# Nanobody substitutions against a biotin carboxyl carrier protein

The target is the biotin carboxyl carrier protein subunit of acetyl-CoA carboxylase from Actinomycetes.

Target sequence: MSSTLQAVTSDIPALVQEVMAEKGRRVSEGDILLILEAMKMEIPVFAETDGYVAEVHVGAGDLVREEQTVITLAT

Starting nanobody, numbered sequentially along the chain: QVQLQESGGGLVQAGGSLRLSCVASGRLSSDDNMVWFRQAPGKERKFVAAIKDENTIYAESVKGRFTISRDNAKNTVHLQMNSLKPEDTAVYYCHSFNAPRYEHYWGKGTQVTVSS

Structure prediction before any mutation:
């Protein structure tokens, strides 16, 4: 079990195009957790460290705001 | 396979300007998004600006001060940074992302330090 929770946030207002992250799955630094769409561009959101997905807060088709938490990692 | 090399970082006084360049070696396709990220000491890597074709996106914190541009003939992306502030201090990373193939590459980063 991890002792630290880390919020992964969206840096821009966007549409969630695809979510790769699954609750309870291990991730490695650099893994793509989800893909955002803004202004016809696909912008990936990365795991910044190794860990496990503690929570997925969004799904495909959701709109997110700048600085909105989309994934919680247990590191 | 793509290799990205950033240049143009340095030390600058608040209010000053810098121009970053990112040169890609290897195959880039027209489908690649070219993105600048930055990472301040002790913080997560954050989006700065992106360009694909004629479309650009900027983080709110840099709108009106930074301009991203691309020279496809030279496989180069630029980030013009004006009106720099101490909070712009970070390592700036060039990144390419090909969404259809889920291929992405990072440069090594270039340090930008803005003194007050």
């Amino acid at each position: 079990m991890s002792s630290t929770l880390q919020a992964v946030t969206s840096d821009i207002p966007a549409l969630v195009q695809e979510v790769m992250a699954e609750k309870g799955r291990r991730v490695s630094e650099g893994d793509i957790l989800l893909i955002l769409e803004a202004m016809k561009m696909e912008i990936p959101v990365f795991a910044e460290t190794d860990g496990y997905v503690a929570e997925v807060h969004v799904g495909a088709g959701d709109l997110v705001r700048e600085e909105q938490t989309v994934i919680t990692l247990a590191t | 396979q793509v290799q990205l090399q950033e240049s143009g970082g340095g030390l600058v006084q608040a209010g000053g300007s810098l121009r970053l360049s990112c040169v890609a070696s290897g195959r880039l396709s027209s489908d690649d998004n070219m993105v600048w990220f930055r990472q301040a000491p002790g913080k997560e890597r954050k989006f700065v600006a992106a360009i694909k074709d004629e479309n650009t996106i900027y983080a709110e914190s840099v709108k009106g001060r930074f301009t991203i541009s691309r020279d496809n003939a030279k496989n180069t992306v630029h980030l013009q940074m004006n009106s720099l502030k101490p909070e712009d201090t970070a390592v700036y990373y060039c990144h390419s992302f090909n969404a259809p193939r889920y291929e992405h590459y990072w440069g090594k980063g270039t340090q930008v330090t803005v003194s007050s």

All structures and binding changes here are computed predictions, unconfirmed by measurement.

## 1. Binder positions 55 and 97

The first design substitutes N to P at position 55 in CDR2 and F to Y at position 97 in CDR3. N55 grazes target M39, K40 and M41, while F97 packs against target I32, I35, E42 and P44.

Predicted affinity decreases from the starting nanobody, which remains the current lead. Y97 loses I32, binder Y102 loses I35, and P55 no longer brushes K40, although binder N33 gains a hydrogen bond to E42. A hydroxyl may suit this largely nonpolar patch poorly, but the proline could also be responsible.

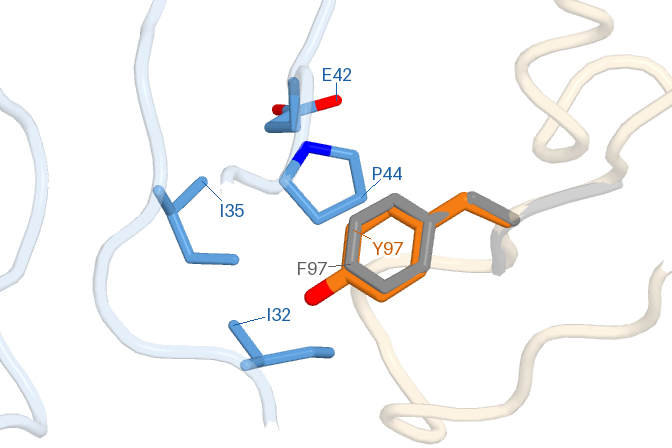
F to Y at position 97 beside I32, I35, E42 and P44, with the old side chain gray, the new one orange and target residues blue. Here and below, any dashes link polar atoms that lie close in one sampled model; the text follows the consensus of the predictions, so the two can differ.

## 2. Binder position 99

In CDR3, A to F at position 99 enlarges a residue that rests on target E42.

Predicted binding is essentially unchanged. F99 keeps E42 and reaches target Q17 and I35, so there seems to be room for a ring but little reward for it.

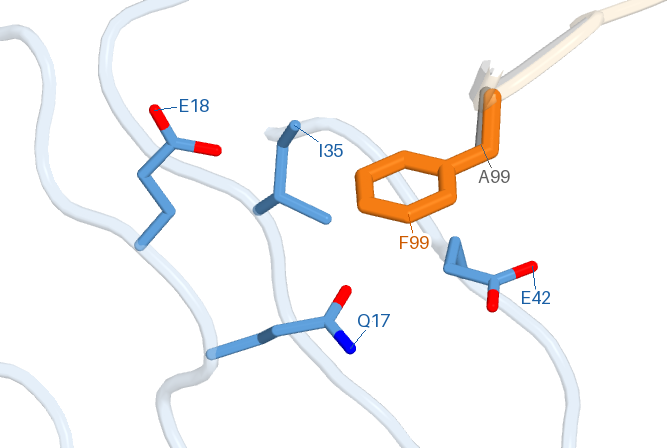
A to F at position 99, with target Q17, E18, I35 and E42.

## 3. Binder position 99

A to R at position 99 replaces the same methyl group against target E42 with a long, positive side chain.

This is a poorer predicted binder. R99 forms a hydrogen bond to target Q17 and a salt bridge with E18, and packs on I35 and E42, while binder F97 loses E42. The new polar contacts may not repay the cost of desolvating and ordering an arginine.

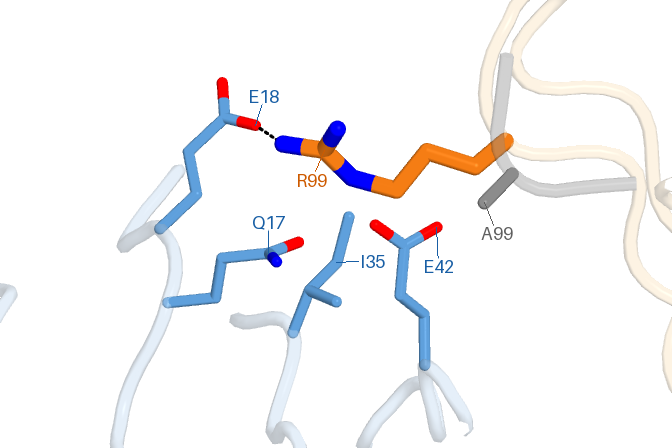
A to R at position 99, with target Q17, E18, I35 and E42.

## 4. Binder positions 52 and 97

K to D at position 52 in CDR2 accompanies F to W at position 97. K52 lies against target M41 and forms a salt bridge with E42; F97 covers I32, I35, E42 and P44.

The predicted loss is large, and no reliable binding arrangement emerges. Aspartate could repel E42 and tryptophan could crowd its patch, but their effects cannot be separated.

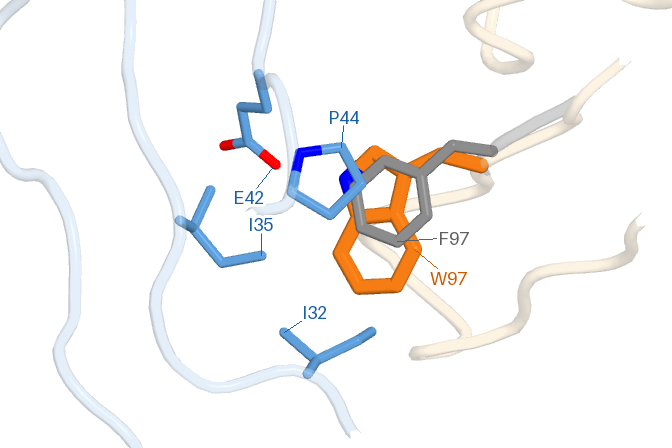
F to W at position 97, with target I32, I35, E42 and P44.

## 5. Binder position 33

The substitution is N to T at position 33 in CDR1. N33 packs on target M41 and hydrogen-bonds to the backbone of E42.

It is predicted to stabilize the complex, and this design becomes the current lead. T33 keeps both interactions, and binder H95 gains packing on target P44. The compact, branched threonine may fit more snugly while still offering a hydrogen-bonding group.

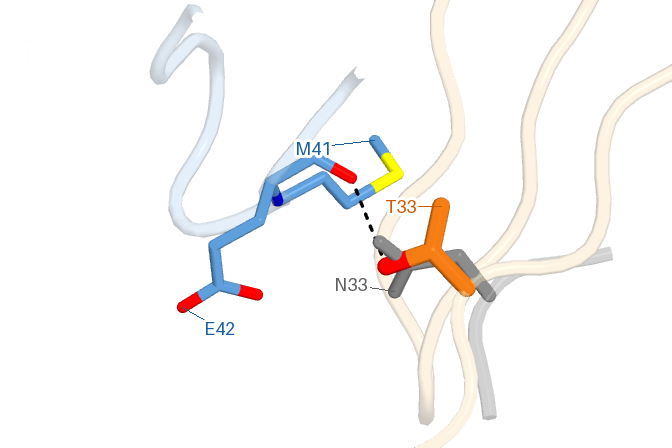
N to T at position 33, with target M41 and E42.

## 6. Binder position 50

A to F at position 50 in CDR2 puts a ring where alanine only skims target M41 and I43.

Predicted affinity falls sharply, leaving no dependable model of the complex. The light contact of A50 probably reflects a tight space that cannot take a large side chain.

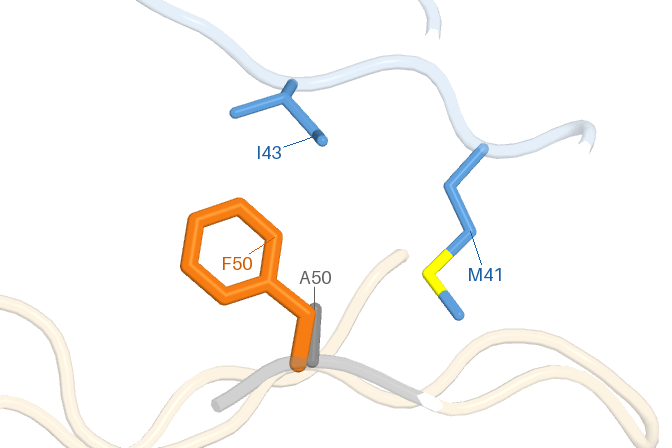
A to F at position 50, with target M41 and I43.

## 7. Binder positions 50 and 97

This design combines A to L at position 50 with F to W at position 97. A50 lightly contacts target M41 and I43, and F97 sits on I32, I35, E42 and P44.

The pair is predicted to destabilize the complex severely, and the binder cannot be placed with confidence. Both substitutions add bulk, so crowding at either site is plausible.

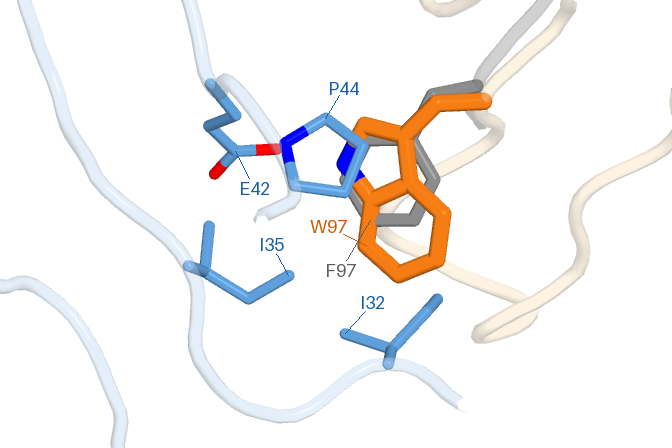
F to W at position 97, with target I32, I35, E42 and P44.

## 8. Binder positions 33 and 102

T to V at position 33 is paired with Y to Q at position 102 in CDR3. T33 contacts target M41 and the E42 backbone; Y102 hydrogen-bonds to target E18 and packs on M20 and I35.

Predicted affinity holds about level, and the current lead stays. V33 keeps M41 without the hydrogen bond, while Q102 only brushes its predecessor's partners. Those interactions may be dispensable, unless the substitutions offset each other.

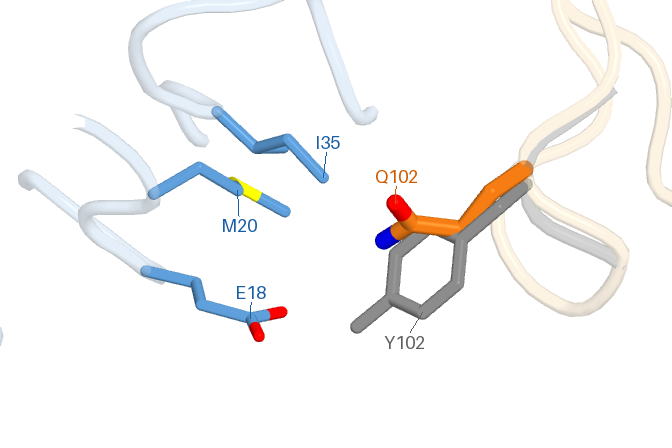
Y to Q at position 102, with target E18, M20 and I35.

## 9. Binder position 104

H to F at position 104 changes a CDR3 ring that, in the current lead, packs on target I32 and F46.

There is no clear predicted gain or loss. F104 keeps both partners, while binder H95 loses P44. Either ring appears able to cover this hydrophobic surface.

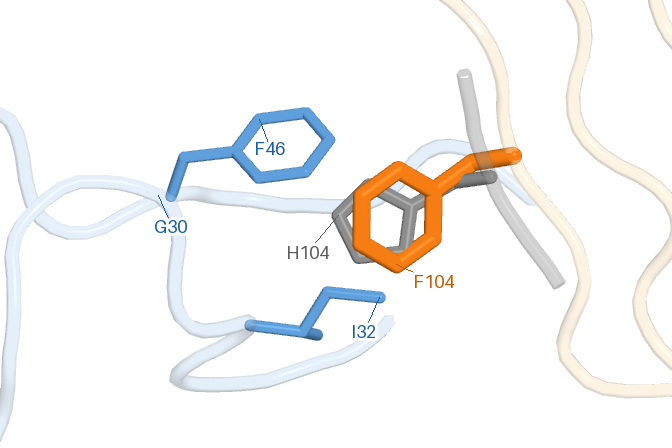
H to F at position 104, with target G30, I32 and F46.

## 10. Binder positions 51 and 55

Within CDR2, I to V at position 51 joins N to S at position 55. I51 grazes target M41, and N55 grazes M39, K40 and M41.

The design is a comparable predicted binder. V51 and S55 remain marginal contacts, with K40 now out of reach, which suggests that neither side chain contributes much.

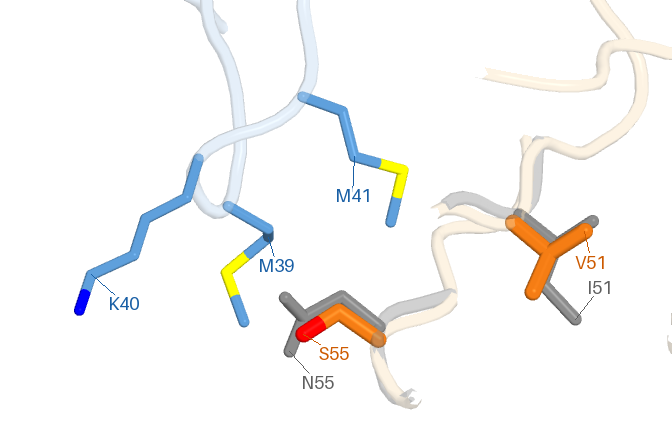
I to V at position 51 and N to S at position 55, with target M39, K40 and M41.

## 11. Binder positions 56 and 97

The substitutions are T to P at position 56 in CDR2 and F to N at position 97. T56 makes faint contact with target M39 and M41, whereas F97 packs on I32, I35, E42 and P44.

A large predicted loss follows, with no trustworthy bound structure. Asparagine gives up the aromatic surface, and proline could distort the CDR2 backbone; either might suffice.

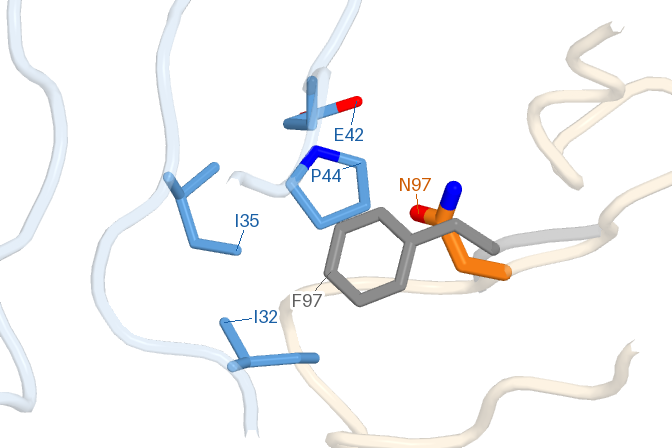
F to N at position 97, with target I32, I35, E42 and P44.

## 12. Binder positions 33 and 104

T to L at position 33 comes with H to Q at position 104. T33 engages target M41 and the E42 backbone, and H104 lies on I32 and F46.

Predicted affinity decreases. L33 packs on M41 and I43 but lacks the hydrogen bond. Q104 keeps F46 and trades I32 for a hydrogen bond to the target G30 backbone. Binder E44, H95 and F97 lose their contacts with target Q6, P44 and E42, respectively, hinting that the whole interface shifts.

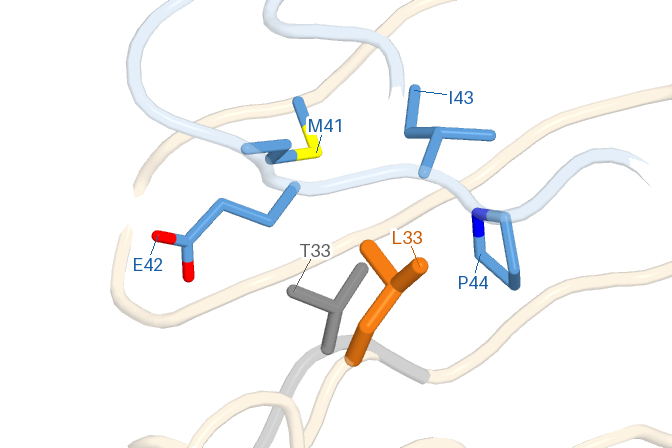
T to L at position 33, with target M41, E42, I43 and P44.

## 13. Binder positions 33 and 102

T to N at position 33 restores the starting residue, alongside Y to H at position 102. T33 touches target M41 and the E42 backbone; Y102 touches E18, M20 and I35.

The combination is predicted to destabilize the complex. N33 retains only the backbone hydrogen bond, and H102 only M20. Undoing the substitution from design 5 could explain the loss, leaving histidine's share unknown.

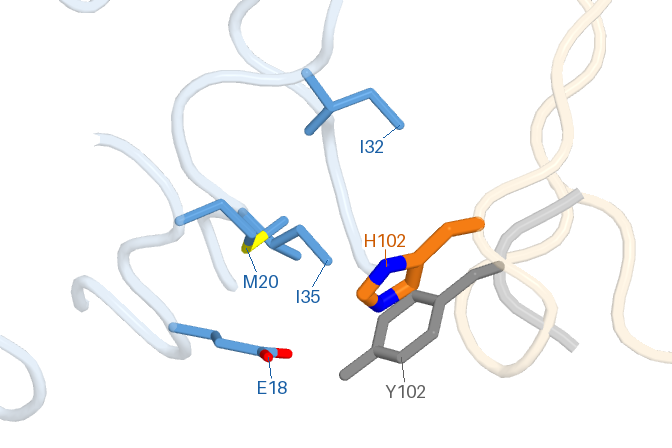
Y to H at position 102, with target E18, M20, I32 and I35.

## 14. Binder positions 32 and 57

D to S at position 32 in CDR1 is combined with I to L at position 57 in CDR2. D32 has no persistent target contact, and I57 packs on target M39 and M41.

This is a better predicted binder, and both substitutions carry forward into the current lead. L57 packs on target I12 instead, while S32 still has no steady partner. Binder K46 loses its hydrogen bond to target T9, and H95 loses P44. Leucine may fit better, or removing a negative charge may help against this acidic target; the contacts do not decide it.

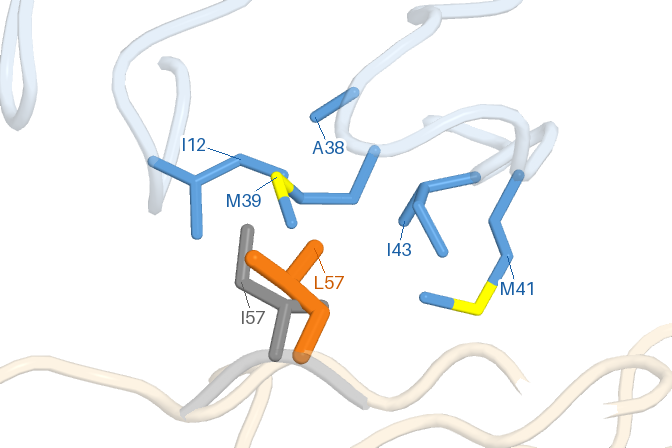
I to L at position 57, with target I12, A38, M39, M41 and I43.

## 15. Binder position 99

A to R at position 99 is now applied to the updated lead, where alanine still rests on target E42.

The result is again a predicted loss. R99 bonds to target Q17 and E18 and packs on Q17, I35 and E42, while binder E44 loses its hydrogen bond to target Q6. As in design 3, the added contacts apparently fail to cover their cost.

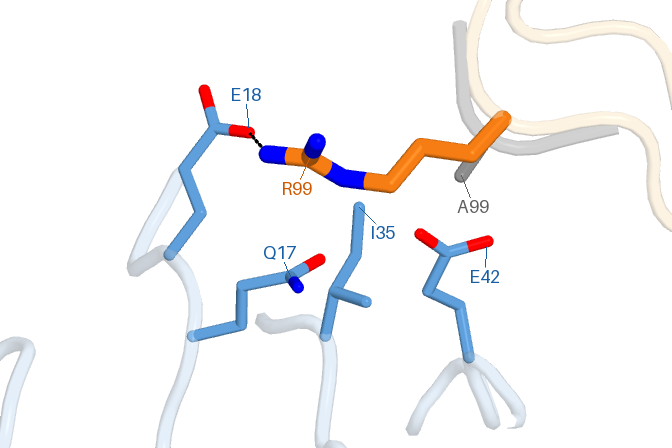
A to R at position 99, with target Q17, E18, I35 and E42.

## 16. Binder position 52

K to Y at position 52 replaces the lysine that packs on target M41 and pairs with E42.

Predicted affinity drops steeply. Y52 keeps M41 but cannot form the salt bridge. Together with design 4, this suggests that a positive charge facing E42 matters, although the ring's shape may also contribute.

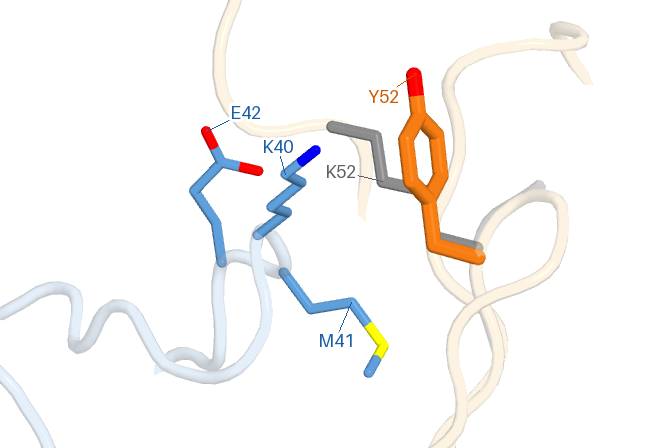
K to Y at position 52, with target K40, M41 and E42.

## 17. Binder positions 99 and 100

In CDR3, A to R at position 99 accompanies P to R at position 100. A99 touches target E42, and P100 has no lasting target contact.

The pair is predicted to be roughly neutral. R99 again bonds to Q17 and E18 and packs on I35 and E42, while R100 finds no regular partner. Added loop flexibility or charge might offset the penalty of R99, but the contacts do not show why it disappears.

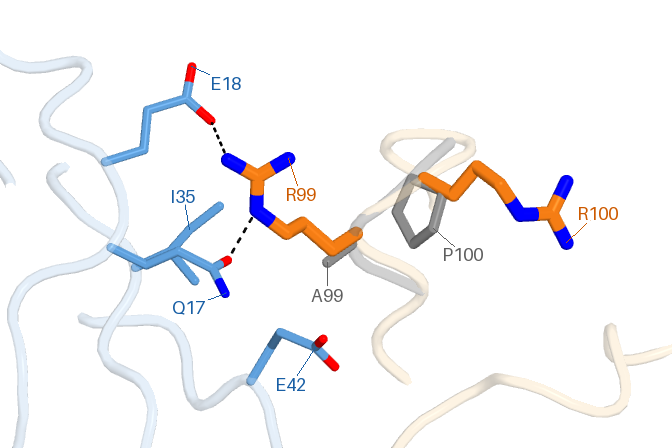
A to R at position 99 and P to R at position 100, with target Q17, E18, I35 and E42.

## 18. Binder position 100

P to R at position 100 is made alone, at a residue with no consistent target contact.

Predicted affinity stays about the same. R100 also fails to engage the target, so it seems to offer no independent benefit.

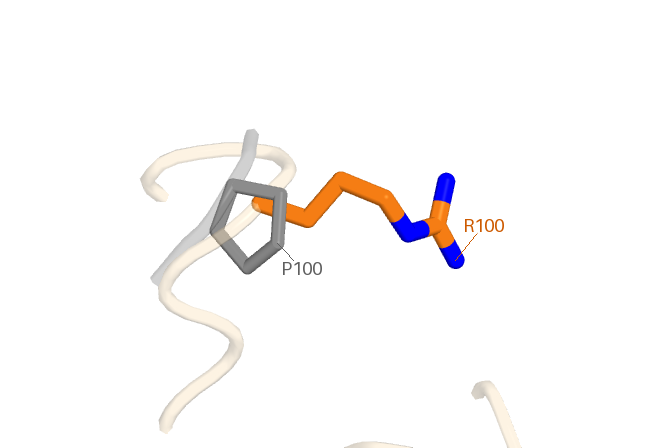
P to R at position 100, with no target residue near enough to draw.

## The resulting nanobody and what the target favors

Design 14 is the best overall, carrying D to S at position 32, N to T at position 33 and I to L at position 57. Its predicted gain over the start is large, and confidence in its modelled interface is moderate.

Final sequence: QVQLQESGGGLVQAGGSLRLSCVASGRLSSDSTMVWFRQAPGKERKFVAAIKDENTLYAESVKGRFTISRDNAKNTVHLQMNSLKPEDTAVYYCHSFNAPRYEHYWGKGTQVTVSS

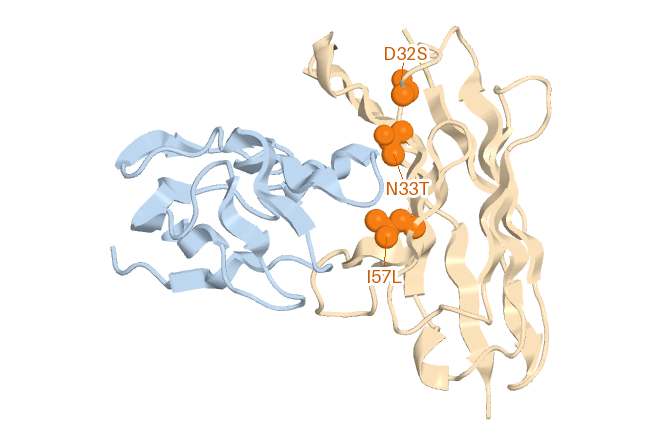
The final complex, with the target pale blue, the binder pale orange and the side chains that differ from the start as orange spheres.

The predictions favor a close fit around target M41 to P44. On the binder, that means lysine at 52 facing E42, alanine at 50, and a small branched residue, preferably threonine, at 33. They also favor phenylalanine at 97 over target I32, I35 and P44, though every unsuccessful replacement there came with a second substitution. L57 against target I12 and S32 are supported only as a pair.

Several binder residues support the modelled interface but are never varied. F37, H95 and W106 pack on target F46; F47 contacts D11, I12 and I43; K46 pairs with D11; and E44 contacts Q6 and E48.

Position 104 accepts histidine or phenylalanine, and the substitutions at 51 and 55 in design 10, at 102 in design 8 and at 100 leave predicted affinity about level. The predictions argue against bulk at 50, removing the lysine at 52, and arginine alone at 99, where extra contacts bring no predicted gain.